Client: A tryptophan on a target helix stands out at this site, with a phenylalanine and a leucine nearby. The target is an aminopeptidase P family N-terminal domain-containing protein from an unclassified Mesorhizobium, possibly just one domain of it.

Target sequence: MANTQSSLAPGLPFSEAEYNRRWQAVLDRFQEFGVDAVISTFSRNHQYLTGHAASGSYARPYYLIIAPHVPRTNIVRLFDEWNVRTKSIPLKINTYHQFTEAGKVCAEVMRSLGLDRGRVGMELDLFGMTARDAMEL

Starting minibinder: SEEVVREVMRVVKEVSPGARLEEYVVEPDYIVFALSGVDIEVDEFEARARKKLKKKGFDVWAKKDRGKVYLYVRAL

Structure prediction before any mutation:
């Protein structure tokens, strides 16, 4: 299906409305799992939710933060930023230089979003199932 | 690639004479130059670098991070 009326980057395969639907479907599962935020670390889920899967490896963490009432936010390697920025839906991008600081940057970002005192979920509990369910629907 | 690095740095020095190359990293789609000593605003640096490098067949993007300017350069 051709993407019409999109303000998104060229080459994204789905409409802005479809990405909004995908994000809302994940947020709708938060009550079921009792979480206030999710940090997604799997490239398949990054592709599904943002349209771009960076080269994911242990040495190049990518954290996608999903929570109600906050901007769509990620933490990525600084040297990957231009690809992430130009190939993804609009995101508030935060960067680290060395992979050893990625966790600290993620924690600082979570605090700045007011999510540091909430329950935080990870994909093994939510997104593995959520991403599969959404793709099958 | 050494020729690209040399040419990009010549443009960088024209735009901001005090700039120094700290390192560069080759990514699949572009090269990223980590620069110290860029004494003008990053948006102005980007605009001036873009005008000169576009004529040489490159697109660019720049950001400032932790006191350094990172210039991303790719073929048009």
């Amino acid at each position: 299906m051709a993407n019409t009326q999109s303000s998104l980057a060229p080459g994204l395969p789905f409409s802005e409305a479809e990405y909004n639907r995908r994000w809302q479907a994940v947020l709708d599962r938060f009550q079921e799992f009792g979480v206030d935020a999710v940090i997604s670390t799997f490239s398949r889920n990054h592709q599904y939710l943002t349209g771009h899967a960076a080269s994911g490896s242990y040495a190049r963490p990518y954290y996608l933060i999903i929570a109600p009432h906050v901007p769509r936010t990620n933490i990525v390697r600084l040297f990957d930023e231009w690809n992430v920025r130009t190939k993804s839906i609009p995101l508030k991008i935060n960067t680290y230089h060395q992979f050893t600081e990625a966790g600290k940057v993620c924690a600082e970002v979570m605090r700045s979003l007011g999510l540091d005192r909430g329950r935080v979920g990870m994909e093994l509990d939510l997104f593995g199932m959520t991403a599969r369910d959404a793709m099958e629907l | 690639s050494e020729e690209v690095v040399r040419e990009v740095m010549r443009v960088v020095k024209e735009v901001s004479p005090g700039a120094r190359l700290e390192e560069y990293v080759v990514e699949p789609d572009y090269i990223v130059f980590a620069l110290s000593g860029v004494d003008i605003e990053v948006d102005e640096f980007e605009a001036r670098a873009r005008k000169k490098l576009k004529k040489k067949g490159f697109d660019v993007w720049a950001k400032k991070d932790r006191g350094k300017v990172y210039l991303y350069v790719r073929a048009l």

Consultant: That is the target's Trp82, beside Phe79 and Leu78, and the binder lays its strands against them. Every structure and binding outcome here is computed, not measured.

Client: What about K63E+R66Y? The binder's Lys63 forms a salt bridge with target Glu81, and its Arg66 another with target Glu101.

Consultant: The mutant is a far poorer predicted binder, with no reliable placement on the target. Both bridges become impossible, and Glu63 would probably repel Glu81, though the substitutions can't be judged separately.

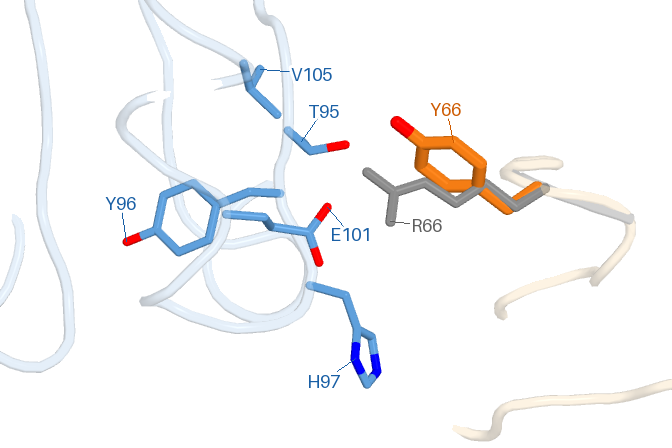
R66Y overlaid on the earlier pose near target His97 and Glu101, with the old side chain gray, the new one orange and target residues blue. Dashes in these pictures mark polar contacts in a single prediction; some don't hold up in repeat predictions, and the text doesn't count them.

Client: And W61H? The binder's Trp61 rests against target Glu81, Trp82 and Arg85.

Consultant: It is predicted to weaken binding greatly, and no trustworthy pose emerges. Histidine's smaller, more polar ring likely can't cover the surface that the indole does.

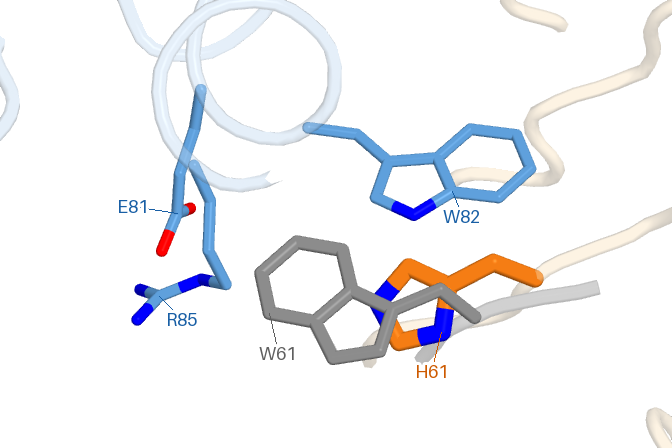
W61H with target Glu81, Trp82 and Arg85.

Client: How does E27V+V60I fare? Binder Glu27 pairs with target Arg77 but lies near target Asp80, while binder Val60 grazes Trp82.

Consultant: The calculation favors it, making it the best design so far. Val27 lightly touches the target's Phe79 and Asp80, and Ile60 still only grazes Trp82. Relieving repulsion from Asp80 may outweigh losing the salt bridge, but Ile60 could also contribute.

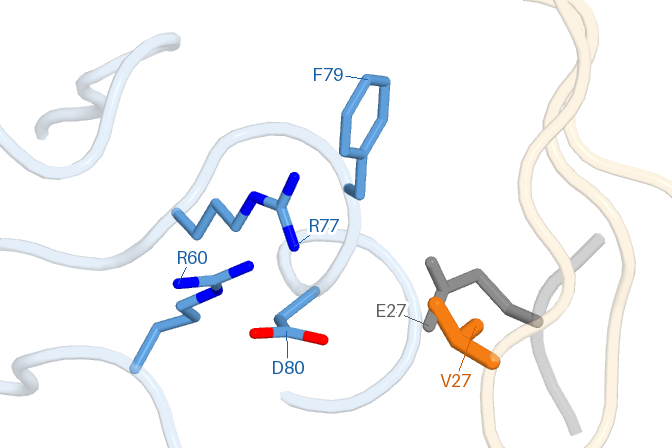
E27V with target Arg77, Phe79 and Asp80.

Client: On that background, what does R10K do? Arg10, in the binder's first helix, has no consistent target contact.

Consultant: Predicted binding is essentially unchanged, so Arg10 stays. Lysine keeps the charge and makes no lasting contact either.

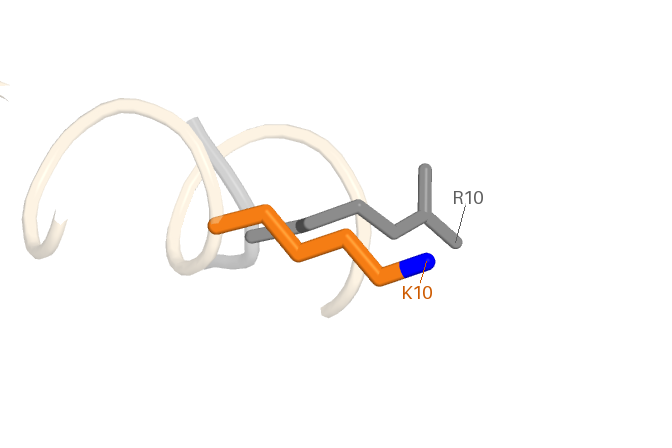
R10K, with no target residue near enough to draw.

Client: What about K63Y? Binder Lys63 lies against target Leu78 and Glu81, pairing its charge with the glutamate.

Consultant: This is strongly disfavored by the calculation, which finds no dependable pose. With Arg66 intact, changing Lys63 alone is enough to do it. Tyrosine and glutamate both lack the positive charge, suggesting that the bridge to Glu81 matters.

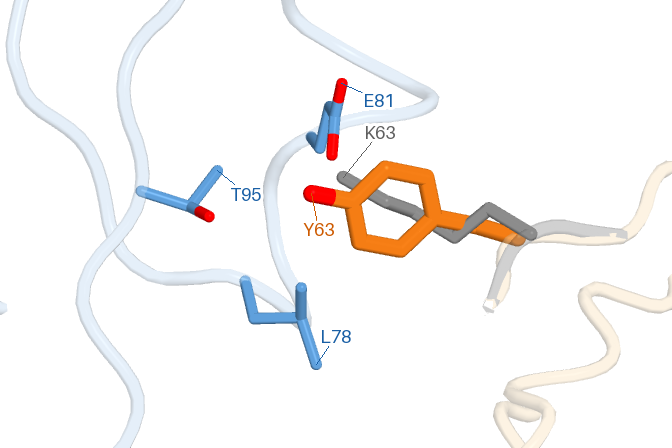
K63Y overlaid on the earlier pose, with target Leu78, Glu81 and Thr95.

Client: And Y30T? Binder Tyr30 hydrogen-bonds to the backbone of target Phe79 and Asp80, and leans on Trp82 and Asn83.

Consultant: It is a better predicted binder and becomes the best design so far. Thr30 hydrogen-bonds to target Asn83, while binder Arg74 gains packing and a hydrogen bond with target Thr86. A smaller side chain perhaps lets the sheet settle more comfortably against the helix.

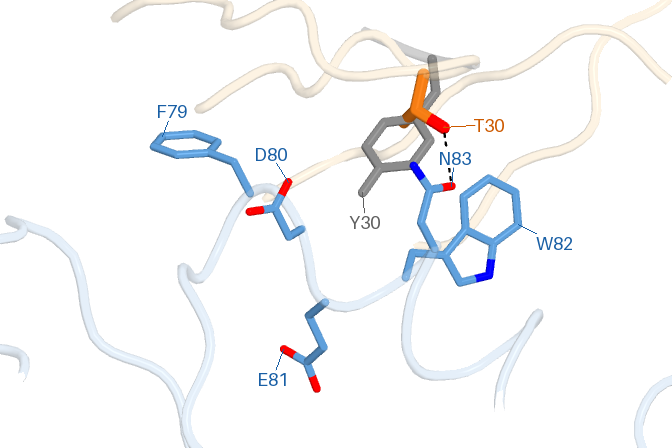
Y30T with target Phe79, Asp80, Trp82 and Asn83.

Client: Take Y72W+R74L. Binder Tyr72 sits against target Phe79 and Trp82 and hydrogen-bonds to Leu78's backbone. Binder Arg74 touches Trp82 and hydrogen-bonds to Asn83 and Thr86.

Consultant: The pair is predicted to weaken binding sharply. Trp72 contacts Leu78 and Trp82, bonding to Phe79's backbone instead, and Leu74 keeps only the Trp82 contact. Either the bulkier ring or the loss of arginine's polar reach could be responsible.

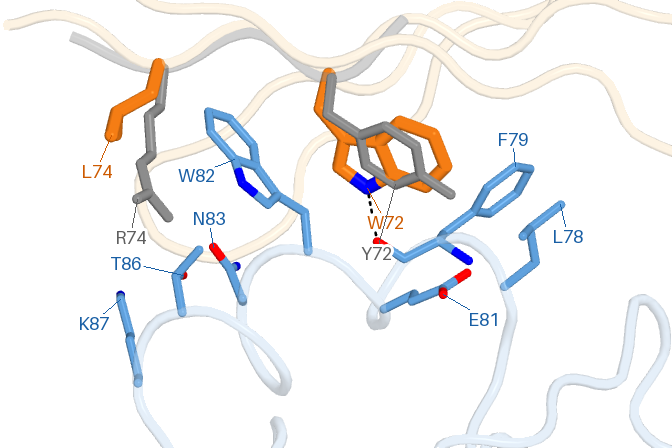
Y72W+R74L with target Leu78, Phe79, Trp82, Asn83 and Thr86.

Client: What of D29L+R74Y? Asp29, in a binder loop, forms a salt bridge with target Lys87, and binder Arg74 reaches Trp82, Asn83 and Thr86.

Consultant: That mutant is a much poorer predicted binder, lacking a credible pose. Leucine can't pair with Lys87, and a rigid tyrosine is unlikely to reproduce arginine's hydrogen bonds. This polar end of the helix seems to want polar partners, though neither substitution is isolated.

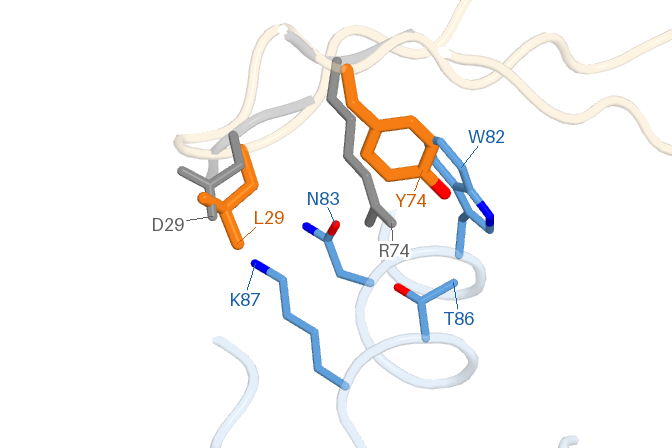
D29L+R74Y overlaid on the earlier pose, with target Trp82, Asn83, Thr86 and Lys87.

Client: And Y72E, at the binder tyrosine that meets target Phe79, Trp82 and the Leu78 backbone?

Consultant: The calculation heavily disfavors it and can't place the binder with confidence. Glutamate removes the ring and would put a charge among hydrophobic side chains, where shedding its water is probably costly.

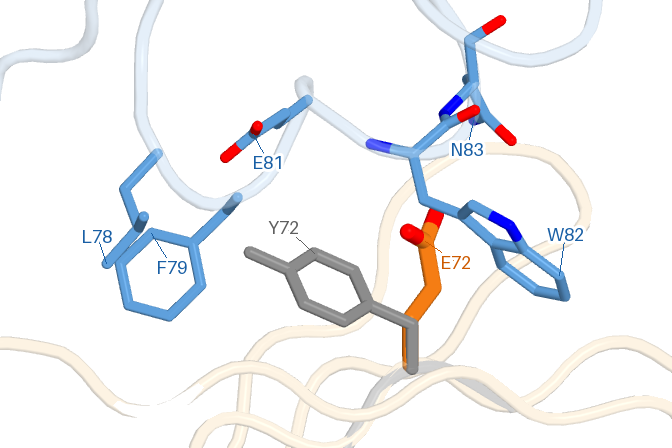
Y72E overlaid on the earlier pose, with target Leu78, Phe79 and Trp82.

Client: How about V25L+V73Y? Binder Val25 rests on target Phe79, and binder Val73 just brushes Trp82.

Consultant: It is a poorer predicted binder. Leu25 still rests on Phe79 and Tyr73 still brushes Trp82, so the contacts don't explain the drop. The larger side chains might sit less well in the binder's own fold.

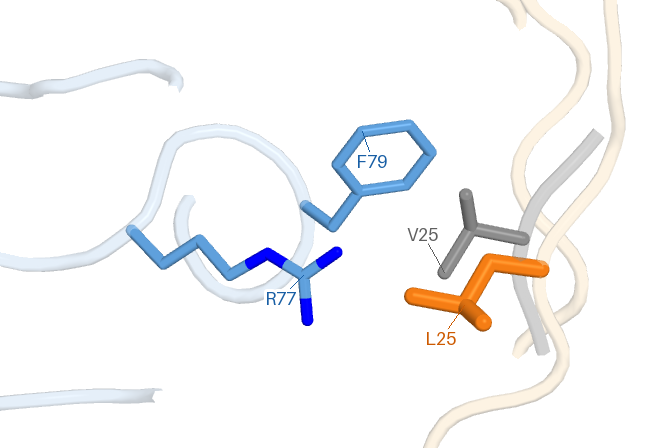
V25L with target Arg77 and Phe79.

Client: Consider Y72R+R74V. Binder Tyr72 faces the target's Leu78, Phe79 and Trp82, and binder Arg74 its Trp82, Asn83 and Thr86.

Consultant: Binding is predicted to weaken greatly, with no convincing pose. A positive charge may suit the aromatic patch no better than a negative one, and valine can't make Arg74's hydrogen bonds. Either might suffice.

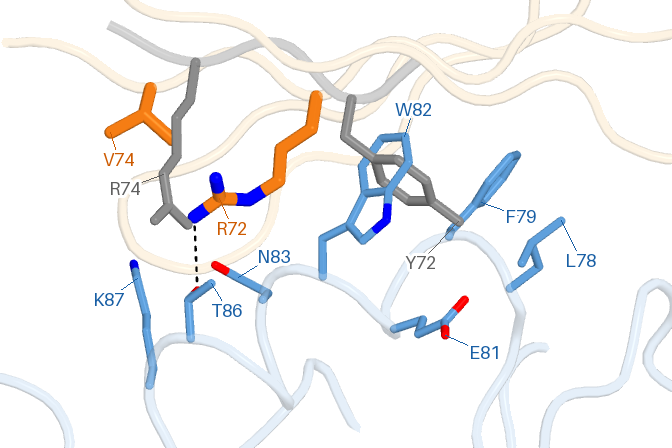
Y72R+R74V with target Leu78, Phe79, Trp82, Asn83 and Thr86.

Client: What does V27L do? In the best design so far, binder Val27 nestles against target Phe79.

Consultant: It is disfavored by the calculation. Leu27 only skims the target's Arg60, Phe79, Asp80 and Asn83. Binder Asp29 gains a hydrogen bond to Asn83, but binder Pro28 loses its backbone bond to that residue, and Arg74 stops packing against Thr86. The longer side chain may nudge the neighboring loop out of position.

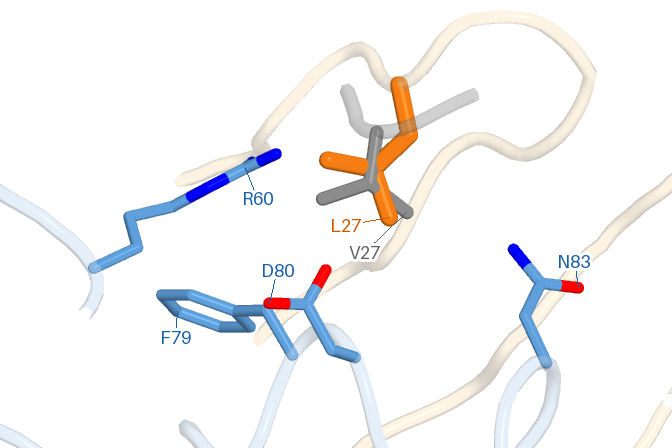
V27L with target Arg60, Phe79, Asp80 and Asn83.

Client: And E23D+V32R? Binder Glu23 has only a glancing contact with target Phe79, whereas binder Val32 sits against it.

Consultant: The mutant is a far poorer predicted binder, and its placement is unreliable. I suspect Arg32, which brings a long, charged side chain to a hydrophobic contact, but Asp23 can't be excluded.

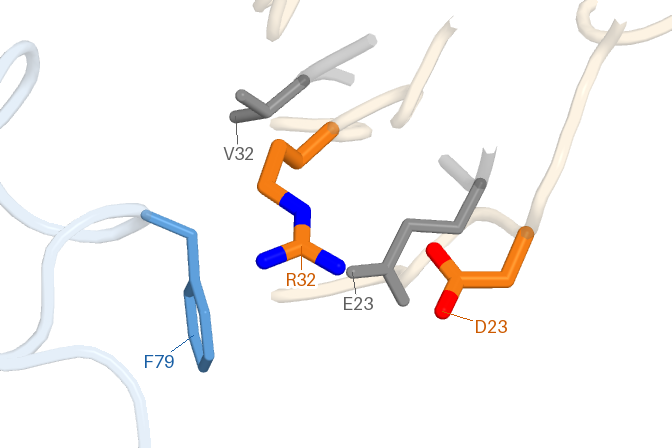
E23D+V32R with target Phe79.

Client: What about T30S+V73D? Binder Thr30 hydrogen-bonds to target Asn83, and binder Val73 hardly reaches Trp82.

Consultant: The calculation strongly disfavors the combination. Ser30 loses that bond and only brushes Trp82 and Asn83, Asp73 stays marginal, and Arg74 no longer packs against Thr86. Aspartate is generally poor in strands, so a destabilized binder sheet is plausible, although serine may share the cost.

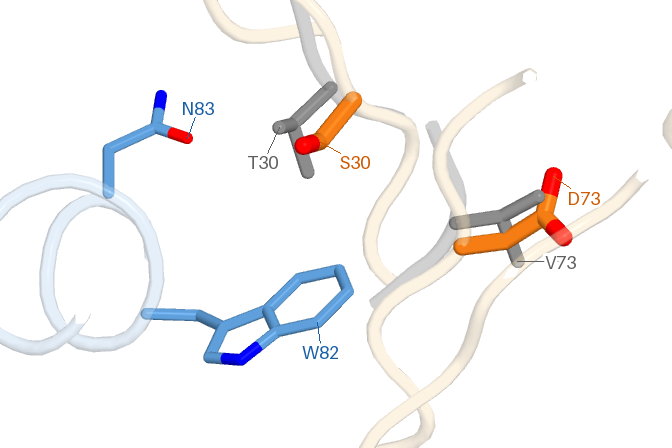
T30S+V73D with target Trp82 and Asn83.

Client: How does V27G+Y72F fare? Binder Val27 touches target Phe79, and binder Tyr72 touches Phe79 and Trp82 while bonding to Leu78's backbone.

Consultant: It is predicted to weaken binding substantially. Gly27 has no persistent target contact, and Asn83 bonds to binder Asp29 instead of the Pro28 backbone. Phe72 keeps the aromatic packing but loses the hydrogen bond. That loss or a bare, floppy position 27 could explain it; this pair alone can't say which.

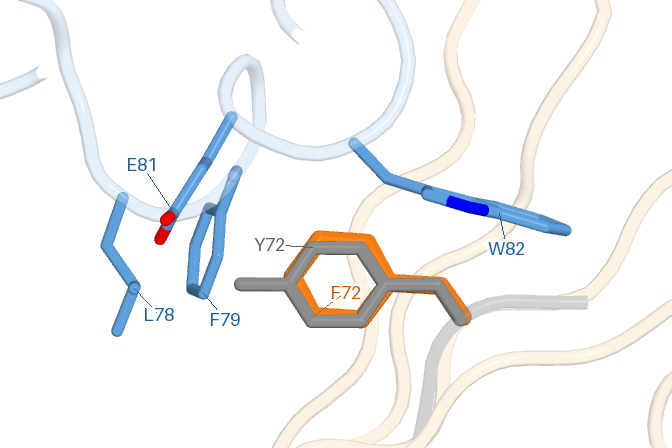
Y72F with target Leu78, Phe79 and Trp82.

Client: And E23Q+V27L? Both binder residues face target Phe79, Glu23 faintly and Val27 more closely.

Consultant: This is a poorer predicted binder. Gln23 remains peripheral, Leu27 only skims Phe79, Asp80 and Asn83, and Asn83 again trades Pro28 for Asp29. The resemblance to V27L alone points to leucine as the likely cause.

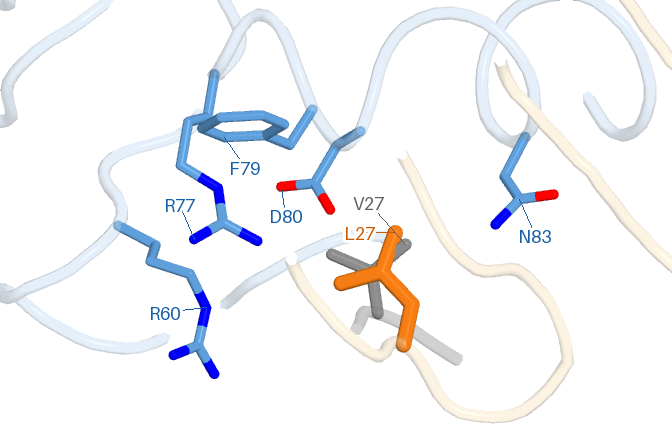
V27L with target Phe79, Asp80 and Asn83.

Client: What about Y72F by itself? Binder Tyr72's hydroxyl bonds to the target's Leu78 backbone, and its ring meets Phe79 and Trp82.

Consultant: The calculation rates it about level with the best design so far, which keeps Tyr72. Phe72 preserves both ring contacts, so the hydroxyl appears dispensable and a ring of this size seems to be what counts. That also implicates Gly27 in the large drop with V27G+Y72F.

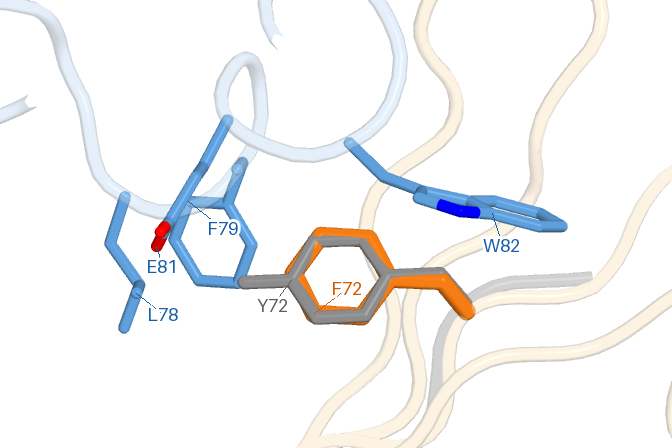
Y72F alone, with target Leu78, Phe79, Glu81 and Trp82.

Client: And T30D+D65S? Binder Thr30 hydrogen-bonds to target Asn83, and binder Asp65 to target His97.

Consultant: The pair is predicted to strengthen binding and is carried forward. Asp30 lies against Trp82, Ser65 keeps the His97 bond, and binder Asp29 gains one to Asn83. The loop may fit better, or removing Asp65's charge may help on a target surface that includes Glu101. Neither substitution can claim the gain alone.

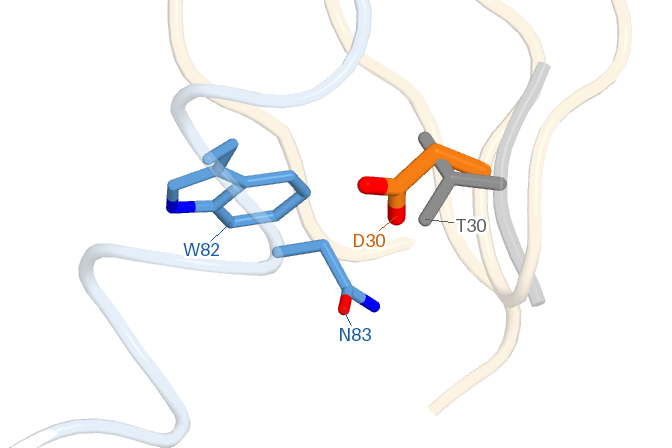
T30D with target Trp82 and Asn83.

Client: Which design comes out best overall?

Consultant: That one, combining E27V+V60I, Y30T and then T30D+D65S. It is a far better predicted binder than the start, with a confidently modelled interface.

Final sequence: SEEVVREVMRVVKEVSPGARLEEYVVVPDDIVFALSGVDIEVDEFEARARKKLKKKGFDIWAKKSRGKVYLYVRAL

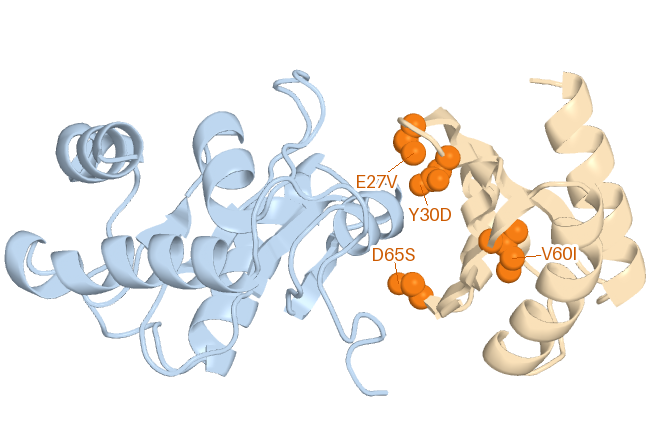
The whole final complex, with the target pale blue, the binder pale orange and side chains that differ from the start as orange spheres.

Client: So what does this target want from a binder?

Consultant: The predictions favor aromatic and hydrophobic cover for the target's Leu78, Phe79 and Trp82. On the binder, that means tryptophan at 61, tyrosine or phenylalanine at 72, and the retained Val25, Val32 and Tyr70. Valine at 27 fares better than leucine and apparently glycine, and position 30 favors threonine over tyrosine, with aspartate favored alongside Ser65.

Around that patch, they favor complementary polar groups, most clearly binder Lys63 against target Glu81. The best design also pairs binder Arg66 with Glu101, Asp29 with Lys87 and Asn83, Arg74 with Thr86, and Ser65 with His97, though none of these is tested by a lone substitution.

The calculations argue against shrinking Trp61, removing Lys63's charge or putting a charge at 72. Less certainly, since the evidence comes from paired substitutions, they disfavor arginine at 32, aspartate at 73 and replacing Arg74 with a hydrophobic or aromatic residue.